Edits to a nanobody against an AsnC family regulator

The target was an AsnC family transcriptional regulator from Variovorax.

Target sequence: MSTDALAFCLDLGRAHASLTLKLDDDLGAFHGLNFADFTLLYMLLRAEQGRMPMVELARTLGLSMSALIRKMVLLEKTGLAERVEGSGNDTRRHAALRSGGRQLVRDAVTTVEAHCKEAVRCVDQRQLADAHELLRAL

Starting nanobody, numbered sequentially like the target: EVQLVESGGGLVQAGGSLRLSCVASGITLSRMAGAWYRQPPGNERDWVATIMRVNPYYADSVKGRFTVSRDNAKNTLYLQMNSLEPEDTATYYCWDLRYDIWGQGTLVTVSS

Folding the sequences together gives this model.
């Protein structure tokens, strides 16, 4: 293997931190968000009916349940998201967007997309597709 | 000491208007987010409006009637309430993201 696993994980961590720093700056300046909160809200925007089980959201975001609950407490106070009970046979607690949260994410996605395009501007399409497939496998 | 102080509440006739203010002392209000909530008598606190940086967001029940704004120079969050209805009767609270604190509230009573 021409690249060892430690080196890859360290580079992944640095790349994530670098991108997050830039996104936090612009999301903060224009939308009052950080990237972690944007990611949470975006997952909910894409979820069916704007909601998903808290356990599934934590898994998808790579967060402990306690960390997710802490984020939700602050997001609920903004009025952008809420925790709700499941419906029908689903007894799990769900995270859900409110109408304000949906609008905020729609406003913010353009900012995030611009930074993402810039971040990969020098990566050709085949490399990007291969990297994306690799990241989804981790 | 760090606190938020709401003012501008009072008794108003249905159809009337009020402007609420939330002044921060001992701190600078968050430039990220500030919000207004209300607690009707005997009920839970309900979200009313949030300003995220410069962009406002509203509960459906107040859209078109209420306007949230912030004046950074005066360290104040505002809620302009127009076309008031008896259902708007509540104690109104402001909240600041930076310090995660609430004010003590200002009572708004809308008479029919």
């Amino acid at each position: 293997m021409s690249t060892d696993a430690l080196a890859f994980c360290l580079d992944l961590g640095r790349a994530h931190a670098s991108l997050t720093l830039k996104l936090d700056d612009d999301l903060g300046a224009f939308h009052g968000l950080n990237f972690a909160d944007f990611t949470l809200l975006y997952m909910l925007l894409r979820a069916e009916q704007g909601r998903m089980p808290m356990v599934e959201l934590a898994r998808t975001l790579g967060l402990s349940m306690s960390a997710l609950i802490r984020k939700m407490v602050l997001l609920e106070k903004t009025g952008l998201a809420e925790r709700v009970e499941g419906s029908g046979n689903d007894t799990r607690r769900h995270a859900a967007l409110r109408s304000g949260g949906r609008q905020l994410v729609r406003d913010a996605v353009t900012t995030v997309e611009a930074h993402c395009k810039e971040a990969v501007r020098c990566v050709d399409q085949r490399q990007l597709a291969d990297a994306h497939e690799l990241l989804r496998a981790l | 000491e760090v606190q938020l102080v709401e003012s501008g509440g009072g008794l108003v006739q249905a159809g009337g208007s009020l402007r609420l203010s939330c002044v921060a002392s001992g701190i600078t209000l968050s430039r990220m987010a500030g919000a207004w909530y209300r607690q009707p008598p005997g009920n839970e606190r309900d979200w009313v409006a949030t300003i995220m940086r410069v962009n406002p967001y509203y509960a459906d029940s107040v859209k078109g009637r209420f306007t949230v704004s912030r004046d950074n120079a005066k360290n104040t969050l505002y809620l302009q309430m127009n076309s008031l209805e008896p259902e708007d009767t509540a104690t109104y609270y402001c909240w600041d993201l930076r310090y995660d604190i609430w004010g003590q509230g200002t009572l708004v009573t809308v008479s029919s």

All structures and binding outcomes described here were predicted by computation rather than measured.

The first trial made the edit M52I in CDR2, where the methionine had rested against G32, L80 and L104 of the target. Predicted binding was reduced. The isoleucine kept only the L80 contact, and the nanobody's Y57 lost its hydrogen bond to target D107. The shorter, branched side chain probably reached less of the surface in this setting. The starting sequence remained the working design.

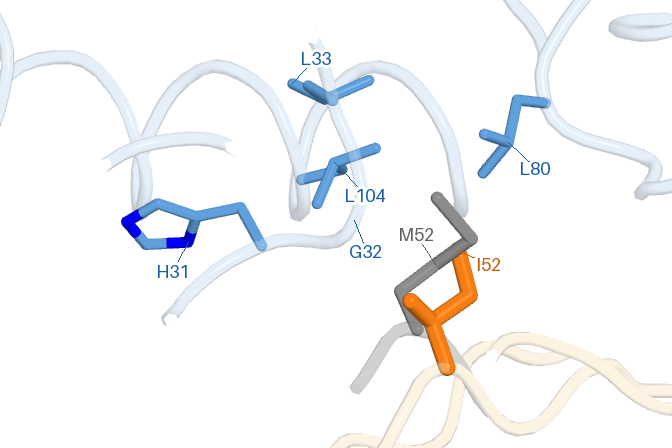
M52I beside target G32, L80 and L104, with the old side chain in gray, the new one in orange and target residues in blue. Each close-up shows one of several predicted models, with close polar atoms joined by dashes; some don't hold up in repeat predictions, and the text doesn't count them.

Trial 2 tested Y57S, also in CDR2. The tyrosine had lain along target G100, Q103 and L104 while hydrogen bonding to D107. Computed binding went down sharply, and the edit was dropped. The variant could not be placed reliably on the target, perhaps because serine was too small to cover this stretch of helix and nothing else made up the loss.

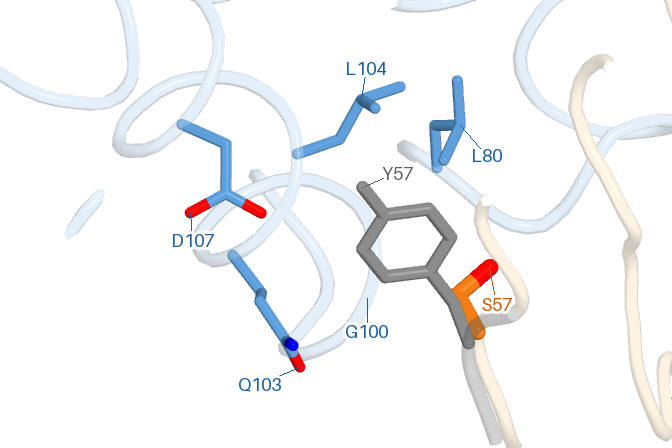
Y57S with target G100, Q103, L104 and D107.

Trial 3 combined T50H, R53H and Y57F in CDR2. T50 had touched target T78 and hydrogen bonded to its backbone, R53 had bonded to the backbone of target A29 while lying over A29, F30 and H31, and Y57 had made the contacts just described. Predicted binding was greatly reduced, with no dependable model of the complex. Each edit replaced a hydrogen-bonding group, so any or all could have been responsible, and none was kept.

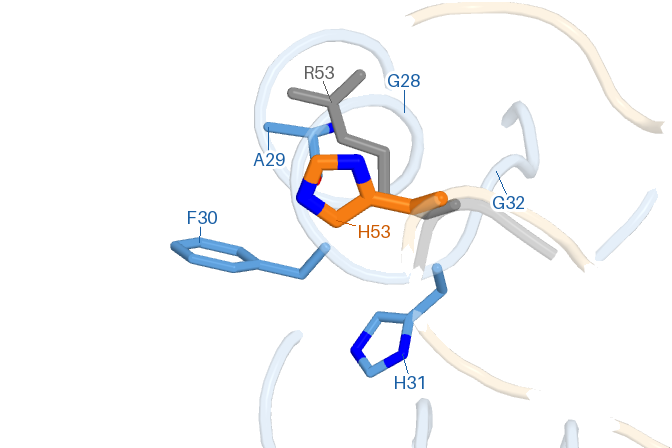
R53H, overlaid on the earlier design's pose, near target A29, F30 and H31.

In trial 4, M52I was joined by M32L and G34N in CDR1. The nanobody's M32 had touched target G28 and G32, its G34 had made no lasting contact, and M52 had met target G32, L80 and L104. Computed binding went down, leaving the working design as it was. L32 only grazed target G32, I52 touched that glycine alone, and the new asparagine stayed clear of the target. Framework W47 traded target R98 for T78. The reduced reach of both methionine replacements was a plausible cause, though the edits were not separated.

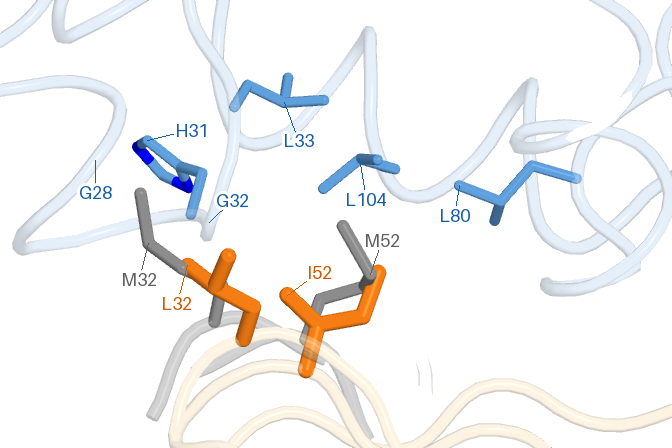
M52I and M32L with target G28, G32, L80 and L104.

Trial 5 brought together T50E, Y57N and D100T. T50 had held target T78, Y57 had covered the target helix from G100 to D107, and D100 in CDR3 had formed a salt bridge with target K77. The set was discarded after predicted binding was heavily reduced. No trustworthy pose emerged. Losing an aromatic ring and a charge pair while crowding a carboxylate against the target's backbone could all have contributed.

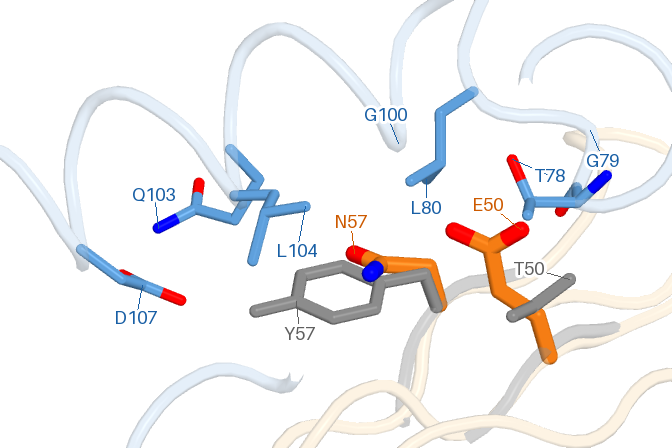
Y57N and T50E, overlaid on the earlier design's pose, with target T78, G100, L104 and D107.

The edits in trial 6 were M52I, Y57L and L97Y. M52 and Y57 had shared target L104 among their other contacts, whereas L97 in CDR3 had no consistent partner. Predicted binding was improved, and all three edits entered the working design. Y97 hydrogen bonded to target D37 and lay against L74 and T78. I52 now matched the methionine's contacts, while L57 touched only target G100. In CDR1, R31 reached target A29, and M32 moved from target G32 to L33 and N34. Framework Y37 and W47 lost hydrogen bonds to the backbone of target E76 and T78, respectively. The new tyrosine plausibly outweighed these losses, although this trial alone could not assign the credit.

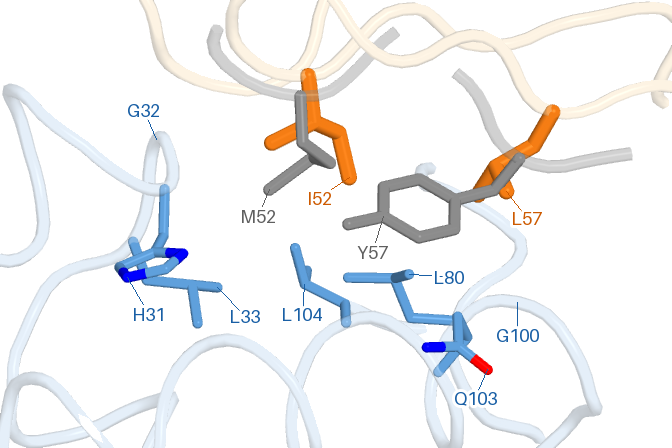
M52I and Y57L with target G32, L80, G100 and L104.

Trial 7 introduced M32I where the methionine had come to lie against target L33 and N34. Computed binding went down steeply, and methionine was retained. The variant had no reliable pose. Isoleucine is also hydrophobic but branches next to the backbone, which suggested that this target loop suited a longer, more flexible side chain.

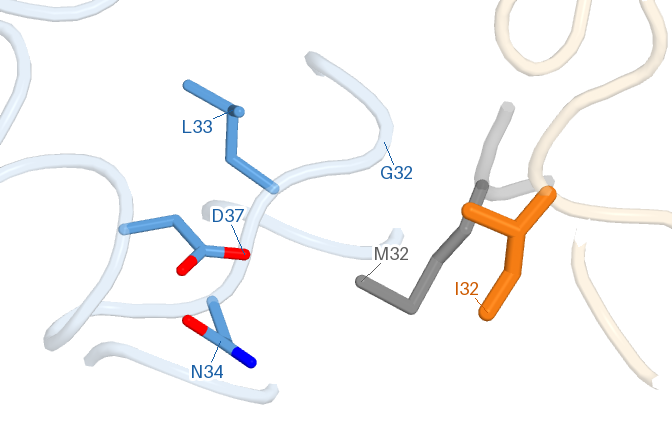
M32I beside target G32, L33 and N34.

Trial 8 applied the reversion Y97L, removing the tyrosine that bonded to target D37 and touched L74 and T78. Predicted binding was much reduced, and the complex could no longer be modelled with confidence. This single edit showed how heavily the working design depended on Y97, which stayed. Leucine presumably failed to supply either the ring's broad surface or a hydroxyl for the aspartate.

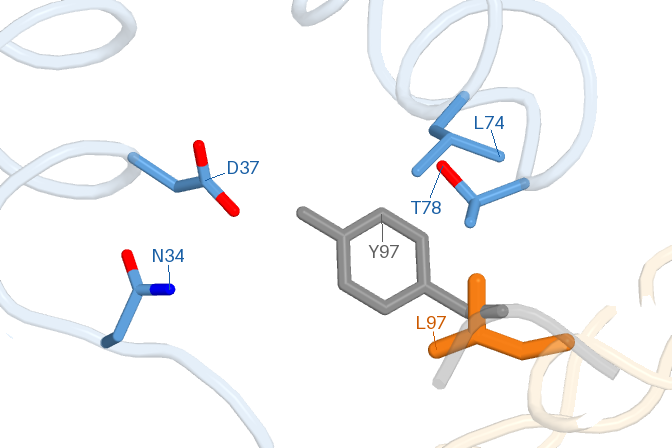
Y97L with target D37, L74 and T78.

Trial 9 made the edit W95D in CDR3, where the tryptophan had pressed against target K77 and T78. Computed binding went far down, so the edit was set aside. No convincing pose was found. An aspartate might in principle pair with the lysine, but the site seemed to need a large ring against the nonpolar parts of those residues.

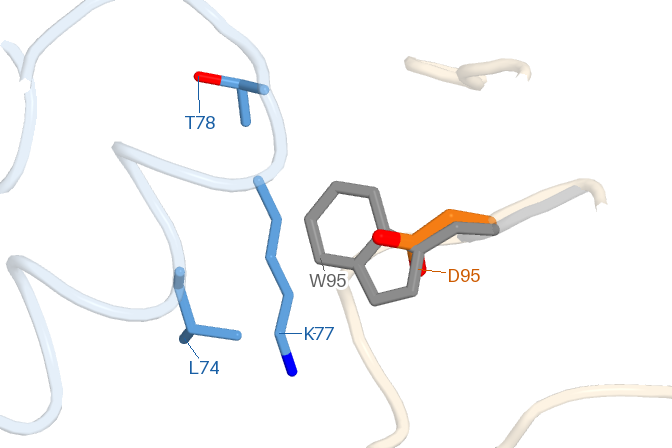
W95D, overlaid on the earlier design's pose, with target L74, K77 and T78.

Trial 10 tested G34N alone, at a nanobody glycine with no stable target contact. Predicted binding was improved, and the edit was carried forward. The asparagine did not engage the target either, but M32 regained target G32, and R53 moved its hydrogen bond from the backbone of target F30 to that of A29. The contacts offered no direct explanation, though the edit may have steadied CDR1. Any such benefit in trial 4 had been masked by the accompanying edits or the different background.

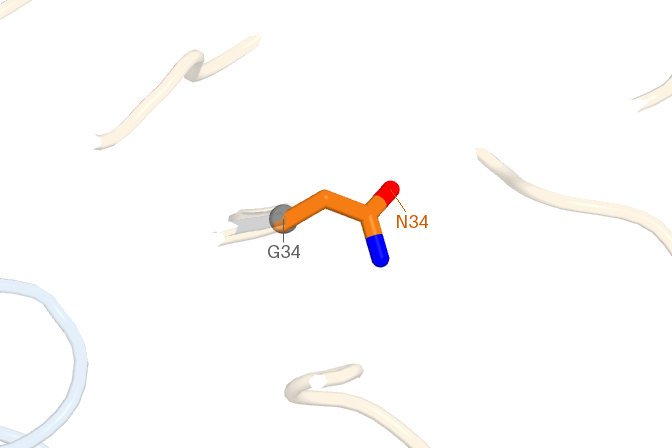
G34N, with no target residue close enough to be drawn.

In trial 11, T50I replaced the threonine that touched target T78 and hydrogen bonded to its backbone. Computed binding went down by a wide margin, and T50 was kept. The variant's position on the target was uncertain. Isoleucine retains threonine's branching but is larger and has no hydroxyl, so the site probably called for a small hydrogen-bond donor, consistent with the variants carrying T50H and T50E.

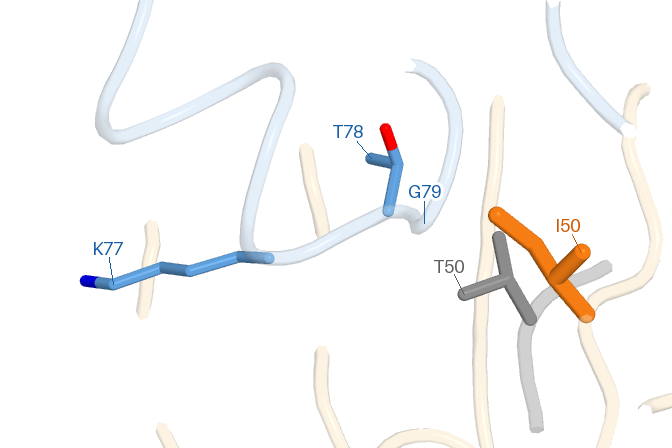
T50I beside target K77, T78 and G79.

Trial 12 combined A33F, L57Y and Y97A. A33 in CDR1 had touched target T78, and L57 had touched target G100. Y97 by then hydrogen bonded to both N34 and D37 of the target while resting on L74 and T78. Predicted binding was strongly reduced, and the working design stood. The nanobody shifted on the target, with F33 meeting G32 and T78, Y57 recovering its original contacts, and A97 making no steady contact. The nanobody's Y58 and D60 gained hydrogen bonds to target S99, but R31, M32 and I52 each lost a partner. Given trial 8, removal of Y97 was the likeliest cause, although the bulky F33 may also have contributed.

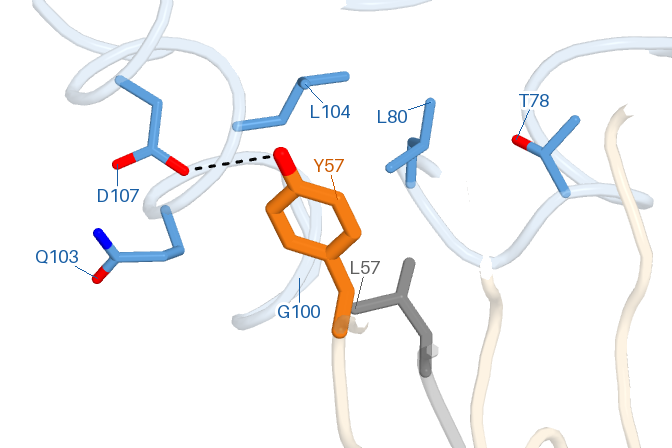
L57Y with target G100, Q103, L104 and D107.

The edit in trial 13 was R53A. The arginine had hydrogen bonded to the backbone of target A29 and lain against F30 and H31. Computed binding went up, and the alanine joined the working design. It touched only target H31, and I52 lost target L80. The contacts did not account for the gain, but a long side chain may have cost more to accommodate here than it returned.

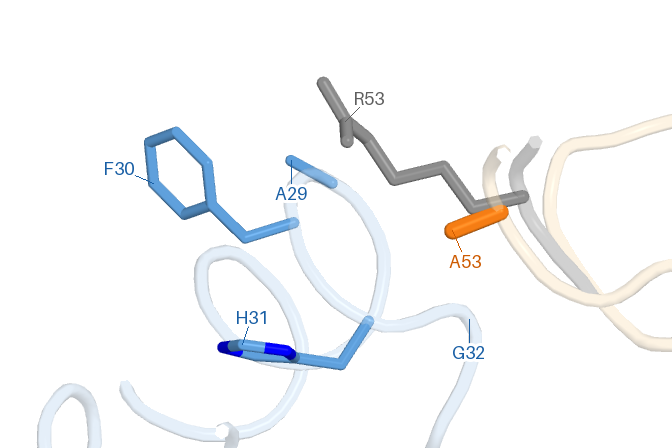
R53A beside target A29, F30 and H31.

Trial 14 tried A53M at the same position, where alanine had touched target H31 alone. Predicted binding was reduced, and alanine remained. The methionine spread across target A29 to G32, and I52 regained target L80, but R31 lost its contact with target A29. Since alanine fared better than both methionine and arginine, small size appeared to matter more here than extensive contact.

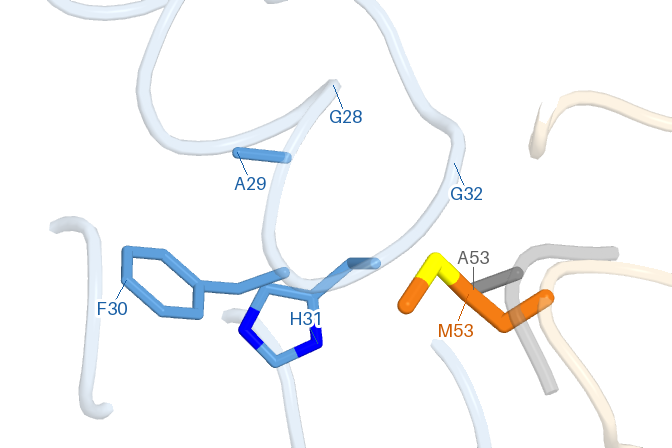
A53M with target A29, F30, H31 and G32.

Trial 15 tested D100I, replacing the aspartate that touched target L74 and formed a salt bridge with K77. Computed binding went down, and the edit was not adopted. Isoleucine kept the L74 contact but could not pair with the lysine, and Y97 lost its hydrogen bond to target N34. The charge pair was probably worth more than added hydrophobic surface.

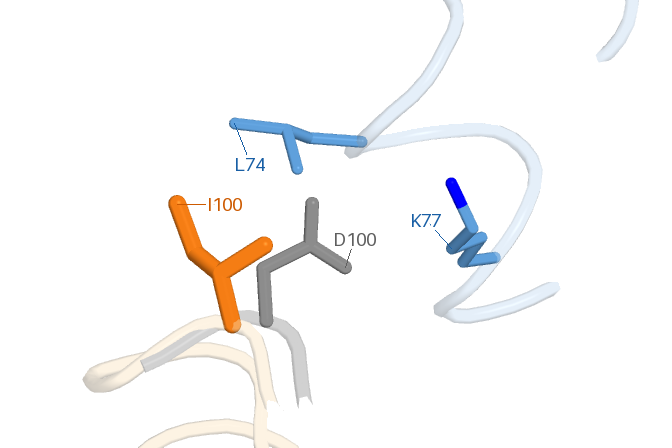
D100I with target L74 and K77.

The best design overall was the one from trial 13, carrying G34N, M52I, R53A, Y57L and L97Y. Its predicted binding was greatly improved over the start, and its interface was modelled with confidence.

Final sequence: EVQLVESGGGLVQAGGSLRLSCVASGITLSRMANAWYRQPPGNERDWVATIIAVNPLYADSVKGRFTVSRDNAKNTLYLQMNSLEPEDTATYYCWDYRYDIWGQGTLVTVSS

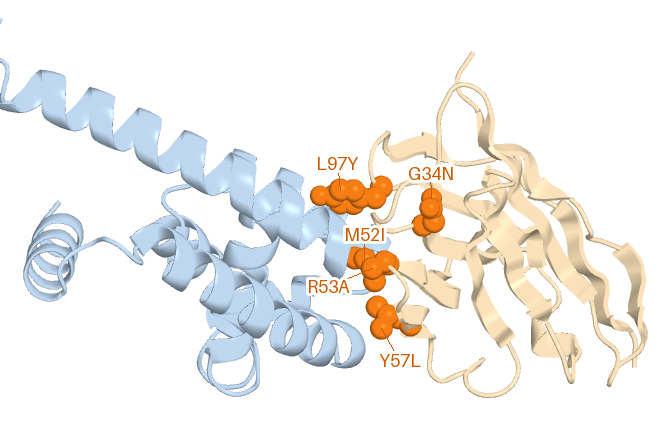
The final complex, with the target in pale blue, the nanobody in pale orange and side chains that differ from the start as orange spheres.

The predictions favored a binder that enclosed target L74, K77 and T78 with aromatic rings and well-placed polar groups. On the nanobody, this meant tyrosine at 97 reaching target N34 and D37, tryptophan at 95, a small hydroxyl-bearing residue at 50 for the backbone of target T78, and an acid at 100 for target K77. Framework Y37, W47 and W102 also lined this region but were never varied. Facing target A29 to L33, the predictions preferred flexible methionine at 32 and small alanine at 53, with asparagine at 34 apparently helping indirectly. Isoleucine at 52 and leucine at 57 served in combination with Y97, but neither was shown to help alone. The changes to avoid were shrinking 95 or 97, putting serine at 57, replacing the polar groups at 50 or 100 with hydrophobic ones, branching the side chain at 32, and lengthening the one at 53.